Biochemist: The target is a DUF177 domain-containing protein from Clostridium.

Target sequence: MIVNLSEITKCKNFKKEVHMCYERSPIYFDGDKIQFSKPINADGTISLIDKIVEVKLKVSTELILPCSRCLELFNYPLEFEVNEKLSTVDAEDDEISVIEGDNINVTEILENSIIMTLPTKILCKEDCKGLCQQCGANLNDTSCTCNNYDVDIRFSNLKDLFFTE

Starting minibinder sequence: NMSLYKFIIYIVDRKYNKYGTFIERAYGTEKEAKRKAKRLNKKYRRKLRDEPDLMVLVKIIKLPNQ

Co-folded model of the target and the binder:
Amino acid sequence: MIVNLSEITKCKNFKKEVHMCYERSPIYFDGDKIQFSKPINADGTISLIDKIVEVKLKVSTELILPCSRCLELFNYPLEFEVNEKLSTVDAEDDEISVIEGDNINVTEILENSIIMTLPTKILCKEDCKGLCQQCGANLNDTSCTCNNYDVDIRFSNLKDLFFTE
Amino acid sequence: NMSLYKFIIYIVDRKYNKYGTFIERAYGTEKEAKRKAKRLNKKYRRKLRDEPDLMVLVKIIKLPNQ
């Protein structure tokens, strides 16, 4: 969704309702694949107040992400609010960016916000047990049958005949 | 409530290919950290004003105190 800046600035008290619902192909960011299991929904307003464009959106979607601990794909519900302020003129406020070009790309603001709101570690559940480091079993689903006297394979040529010692 | 915050400043294109990453840290409240993230976004955006195909994204990470 793109809003032309000239359309906004024609009206001193411009206000427009935003209702977005669309399907999104995966986003690849920083080595991660972010998949969408539900459409992205965004509802809110774009308004102009004293030469500042304010984008306020309530965003909801559902992602498919790998758990940071057990690596299983799981559904991650996501709801949050976007509150962005952009200046139509060169502003001295160092917290407000100036709009560059002729358009405001609301979809880009929305998708950038989705990516930036994600935590660095994402768990399928709060008490995820992760994977067994020996066999790769998902410890949430099964008991680890691997013994704790495992041999580090990197030392196999130093481990002289294994079970004689 | 004061915490140490880490700010990751990503320079990316519209396909989210990473062109650069910068890191800053600051103590403050959560509100102050959100304001600093906005200032960092503007600061780096100004440095890239001749690069219209690049975007600046800022992620805030709250670090443990102690």

Structural biologist: Every structure and binding outcome here is a computer prediction, not a measurement.

Biochemist: What does F22->Y + R46->K + R49->K do to the binder?

Structural biologist: The variant ranks far worse than the start, with no reliable bound arrangement. Binder F22, on strand 2, and R49, in a loop, have no stable contacts to lose, whereas R46 on the helix forms a salt bridge with target D90. Lysine keeps the charge but has less reach, so R46->K is a suspect, though the three effects can't be separated.

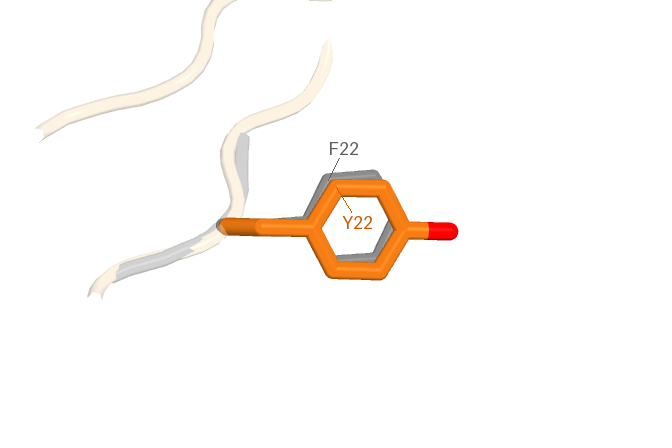
F22->Y overlaid on the earlier pose, old side chain gray and new orange; target residues, blue in close-ups, are too distant to appear. The close-ups each come from a single predicted structure, whose polar contacts are dashed; the discussion ignores those that don't recur across predictions.

Biochemist: How about Y10->N + R39->Y + V58->M?

Structural biologist: The modelled interface deteriorates severely, and the binder's placement becomes uncertain. In the starting design, Y10 on strand 1 rests against target F29 and M116. Binder R39, on the helix, lies against target D94 and pairs with E95, while V58 on strand 3 only grazes target M116. Losing either the aromatic packing or the charge pair could contribute.

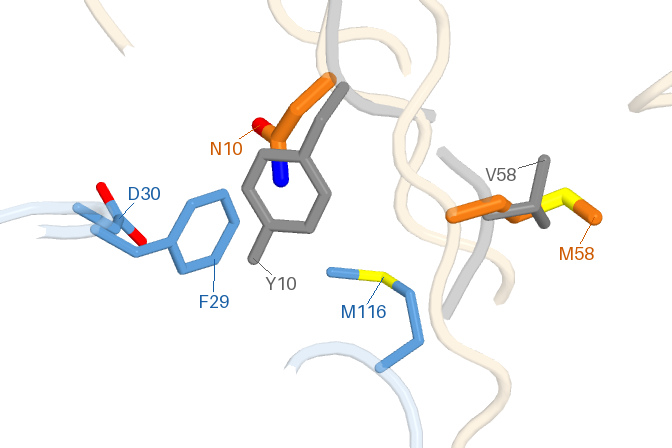
Y10->N and V58->M overlaid on the earlier pose, with target F29, D30 and M116.

Biochemist: And K15->N?

Structural biologist: It ranks better and becomes the incumbent, the design that subsequent mutations build on and are compared with. Either side chain at this loop position merely brushes target Y28. Elsewhere, binder Y10 gains a hydrogen bond to target D30, and binder M55 loses its packing against target N112. The benefit may be indirect, perhaps through the loop's shape.

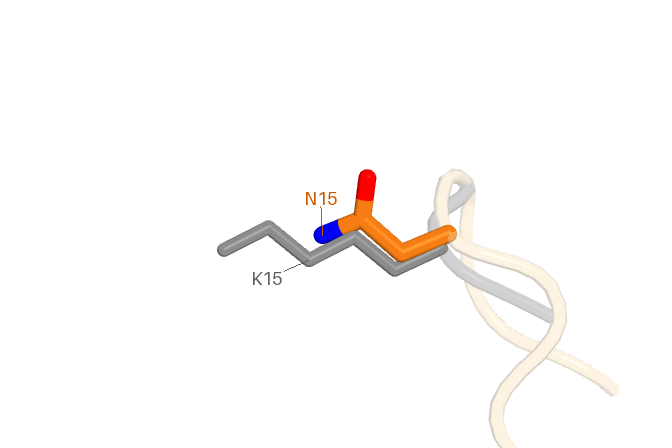
K15->N, with no target residue near enough to draw.

Biochemist: With N15 in place, what comes of Y10->F + Y16->R + R45->N?

Structural biologist: That combination ranks worse. Binder F10 still covers target F29 and M116, but lacks the hydroxyl that bonded to D30. In the binder's loop, Y16 lies against target I27, F29 and I115 and hydrogen-bonds to N112. Arginine keeps the last two contacts and adds a salt bridge with target E111, but gives up I27 and F29 and approaches the target's positive R24. Helix position 45 makes only glancing contact either way. The lost loop ring is a plausible cause, though it isn't isolated here.

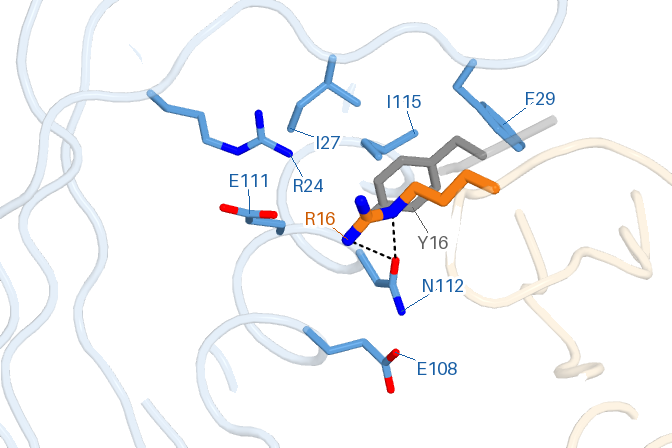
Y16->R among target R24, I27, F29, E111, N112 and I115.

Biochemist: What about Y16->N alone?

Structural biologist: The modelled interface deteriorates sharply, leaving no dependable pose. Asparagine can make hydrogen bonds, but it is too small and polar to replace a ring spanning target I27, F29 and I115. I infer that this hydrophobic patch needs broad cover.

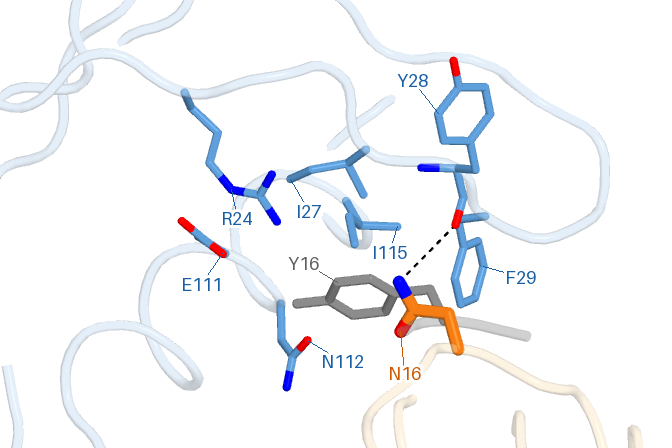
Y16->N with nearby target residues, including I27, F29, N112 and I115.

Biochemist: How does Y10->L fare?

Structural biologist: It ranks far worse, and the binder can't be placed with confidence. Leucine is hydrophobic, like target F29 and M116, but has neither tyrosine's flat face nor its hydroxyl for target D30. Hydrophobicity alone seems insufficient at this strand position.

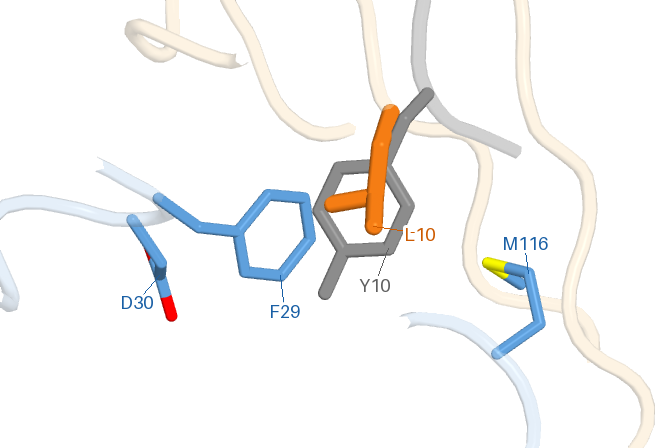
Y10->L beside target F29, D30 and M116.

Biochemist: What happens with K59->D?

Structural biologist: The modelled interface deteriorates greatly, with no trustworthy pose. In the incumbent, K59 on strand 3 lies along target M116 and donates hydrogen bonds to the backbone of target I115 and L118. Aspartate is shorter and cannot donate those bonds, and its negative charge probably suits backbone carbonyl oxygens poorly.

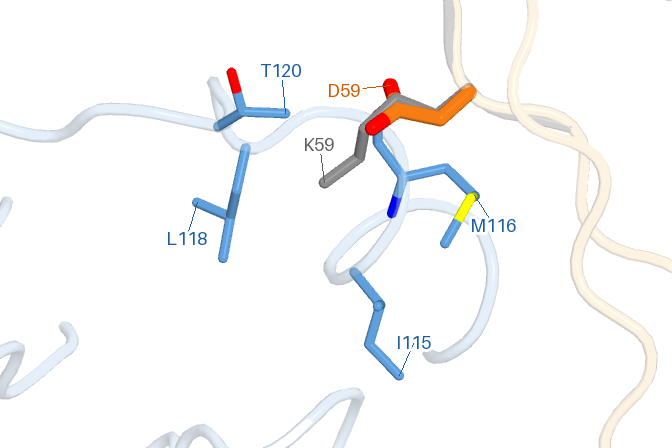
K59->D overlaid on the earlier pose, with target I115, M116, L118 and T120.

Biochemist: And K59->A?

Structural biologist: This also ranks far worse. Alanine loses both backbone bonds and only skims target M116. Binder Y10 also loses its packing on that methionine, although binder L57 gains contact with target F29. Since a neutral replacement suffers too, losing lysine appears costly in itself.

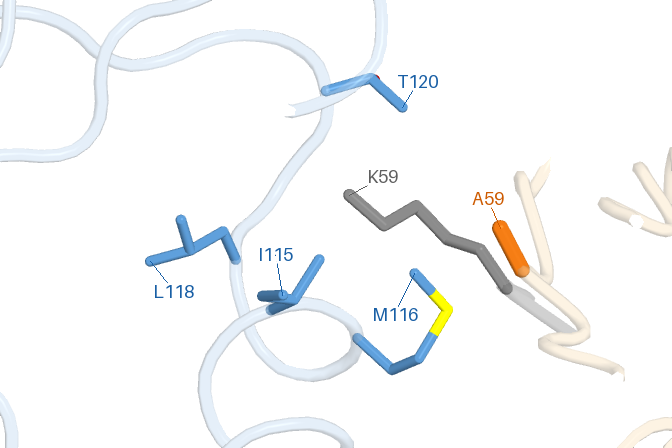
K59->A facing target I115, M116, L118 and T120.

Biochemist: Where does Y10->R land?

Structural biologist: It ranks far worse than the incumbent, without a convincing bound arrangement. Arginine could in principle pair with target D30, but it puts a flexible, charged side chain where a ring met target F29 and M116. Together with the leucine result, that suggests a need for aromatic shape.

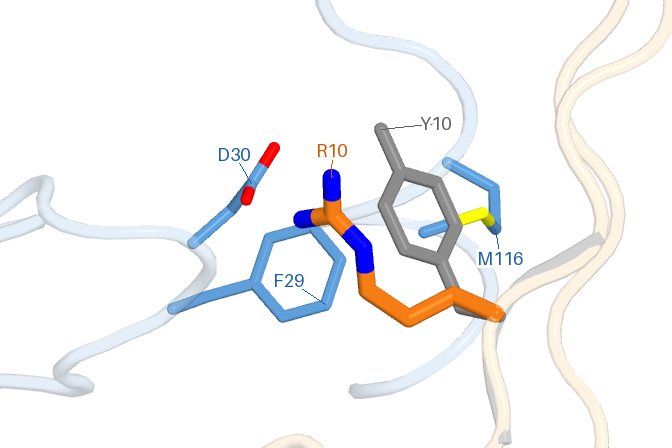
Y10->R overlaid on the earlier pose, near target F29, D30 and M116.

Biochemist: What does R35->A do?

Structural biologist: The ranking is essentially unchanged, so the incumbent stays. Binder R35, on the helix, leans on target E95 and forms a salt bridge with it, while alanine hardly reaches it. That pair looks dispensable, perhaps because binder K38 also contacts the same glutamate.

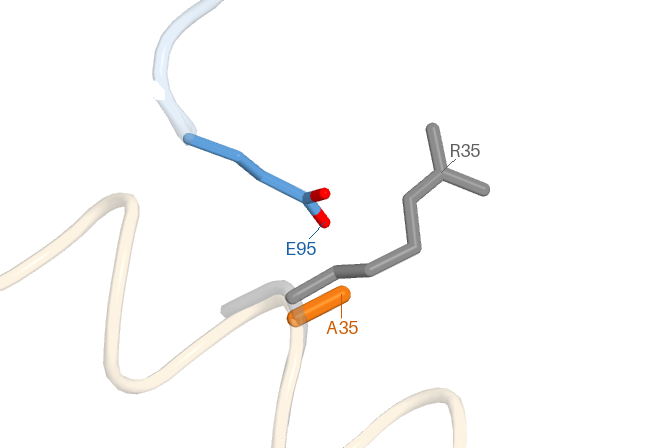
R35->A next to target E95.

Biochemist: And L57->Y?

Structural biologist: The modelled interface deteriorates drastically, and no reliable pose emerges. Binder L57, on strand 3, fits against target N112 and M116. Tyrosine is longer, more rigid and polar at its tip, so my inference is that it overfills a space that suits leucine.

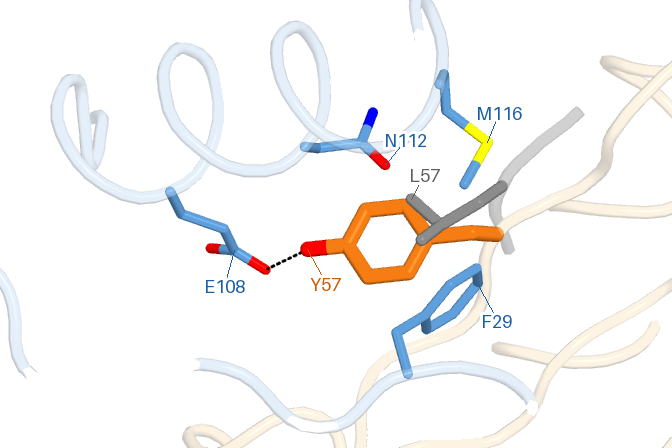
L57->Y among target F29, E108, N112 and M116.

Biochemist: What is the result of K42->F?

Structural biologist: The variant ranks worse. From the helix, binder K42 hydrogen-bonds to the backbone of target A91, D93 and I96 and nestles against D94, I96 and S97. Phenylalanine retains only the packing with D94. Lysine's ammonium group can gather several carbonyls of this acidic target loop, which a nonpolar ring cannot do.

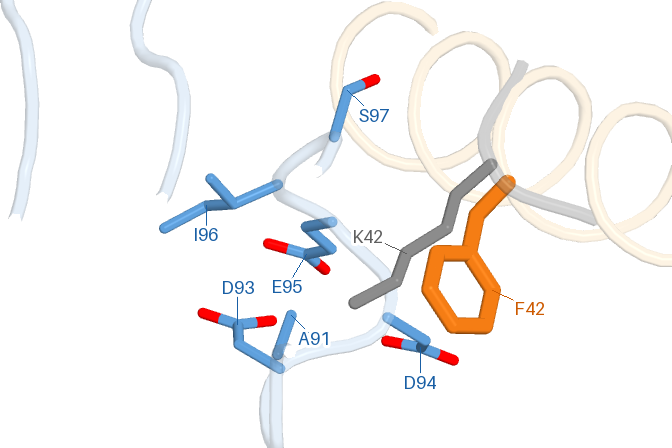
K42->F beside target A91 and D93 through S97.

Biochemist: How does K59->S compare with the incumbent?

Structural biologist: It ranks worse. Serine makes only faint contact with target M116, and the bonds to the backbone of target I115 and L118 disappear. Its hydroxyl can donate a hydrogen bond, but apparently lacks the reach needed here.

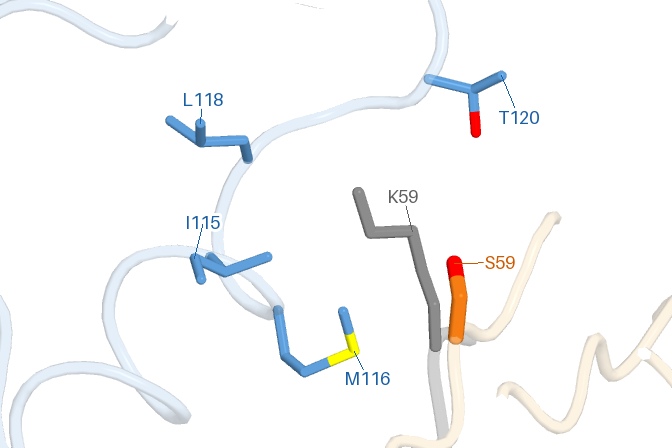
K59->S with target I115, M116, L118 and T120.

Biochemist: What about K18->H + K38->H + K42->L?

Structural biologist: The modelled interface deteriorates. Binder loop position 18 loses its salt bridge with target D30. On the helix, H38 keeps lysine's packing against target E95 and adds a bond to its backbone. Binder L42 sits against target E95, I96 and S97 but forfeits lysine's backbone bonds. That echoes K42->F, although the histidines may share responsibility.

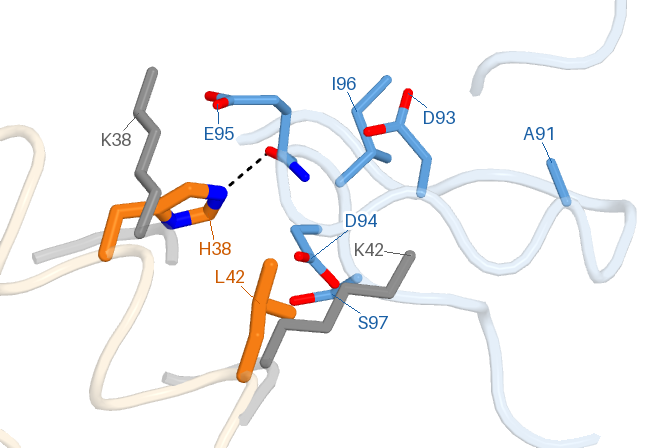
K42->L and K38->H alongside target A91 and D93 through S97.

Biochemist: And N15->L?

Structural biologist: It ranks worse, so asparagine stays. Both residues just graze target Y28, and the contacts don't explain the difference. Asparagine tolerates turn geometries that leucine and lysine adopt less readily, which might account for both results at this position.

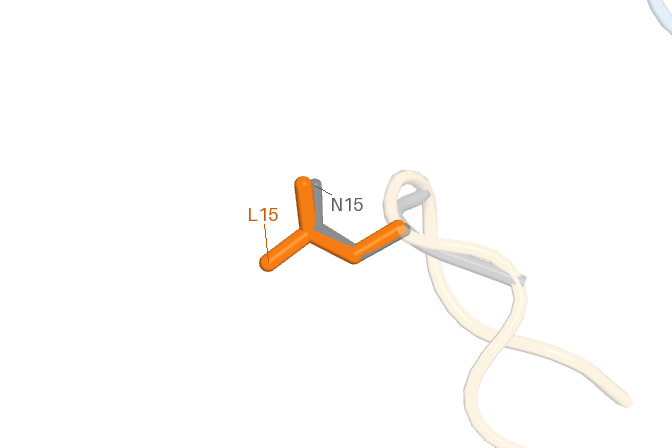
N15->L, with no target residue within drawing distance.

Biochemist: What comes of M2->Y + K6->E + R49->K?

Structural biologist: The modelled interface improves, and all three mutations join N15 in the new incumbent. Binder positions 2 and 49 are in loops and 6 is on strand 1, and none has a persistent target contact before or after. Elsewhere, binder K38 gains a bond to the backbone of target N83, and binder M55 regains its packing against target N112. The effect seems indirect, and no single mutation can take the credit.

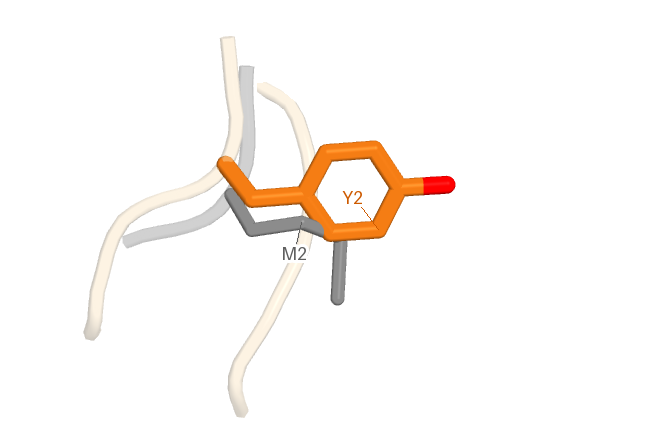
M2->Y, with no target residue close enough to show.

Biochemist: On that background, what does N41->K do?

Structural biologist: It ranks better and is carried forward. Binder N41, on the helix, hydrogen-bonds to target S97 in the starting design but has no stable partner in the incumbent. Lysine lightly touches target E84. Extra positive charge near an acidic surface may help, though no salt bridge appears at this position.

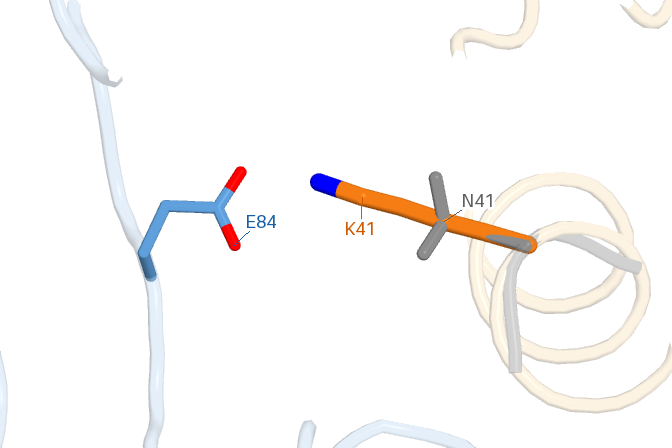
N41->K near target E84.

Biochemist: And R39->V?

Structural biologist: It ranks about level, and the incumbent is retained. Binder R39 rests against target D94 and forms a salt bridge with it, while valine keeps only the packing. As at position 35, this helix charge pair seems to add little by itself.

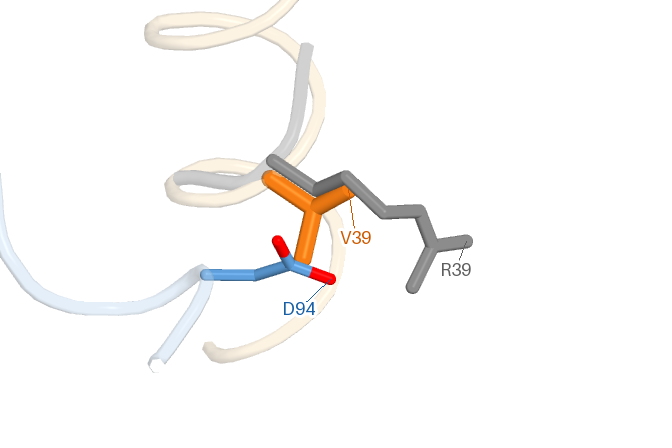
R39->V beside target D94.

Biochemist: Which design is best overall?

Structural biologist: The one carrying M2->Y + K6->E + K15->N + N41->K + R49->K. It ranks far better than the start, and its interface is predicted with confidence.

Final sequence: NYSLYEFIIYIVDRNYNKYGTFIERAYGTEKEAKRKAKRLKKKYRRKLKDEPDLMVLVKIIKLPNQ

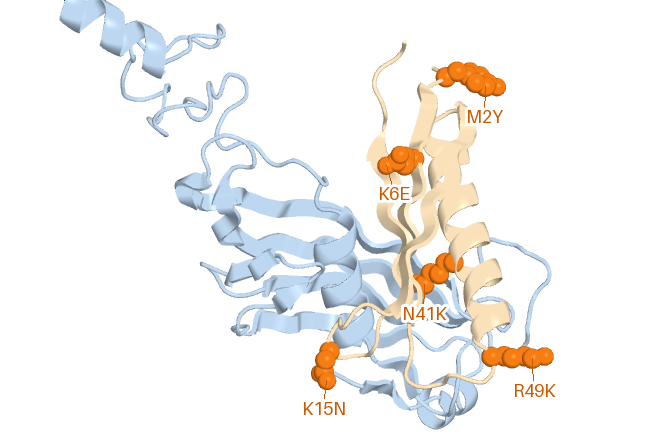
The whole final complex, with the target pale blue, the binder pale orange and side chains that differ from the start as orange spheres.

Biochemist: So what does this target want from a binder?

Structural biologist: The predictions favor well-fitted cover for the hydrophobic patch formed by target I27, F29, I115 and M116. That means tyrosine rings at binder positions 10 and 16, and a compact leucine at 57. They also favor lysines at 42 and 59, long enough to donate hydrogen bonds to the target backbone in the acidic loop and at L118, respectively.

Around that core, positive binder residues meet target acids: R14 with E108, K18 with D30, R45 with E100, and K42 and R46 with D90. Binder M55 packs against target E108 and N112, and binder I61 against target T120. The individual worth of these contacts isn't established, while the salt bridges from binder 35 and 39 each appear expendable. The predicted gains come from outside the core: asparagine at 15, lysine at 41, and the combined changes at 2, 6 and 49.

The predictions argue against nonaromatic residues at binder 10 or 16, a bulky ring at 57, hydrophobic replacements at 42, and short or acidic side chains at 59.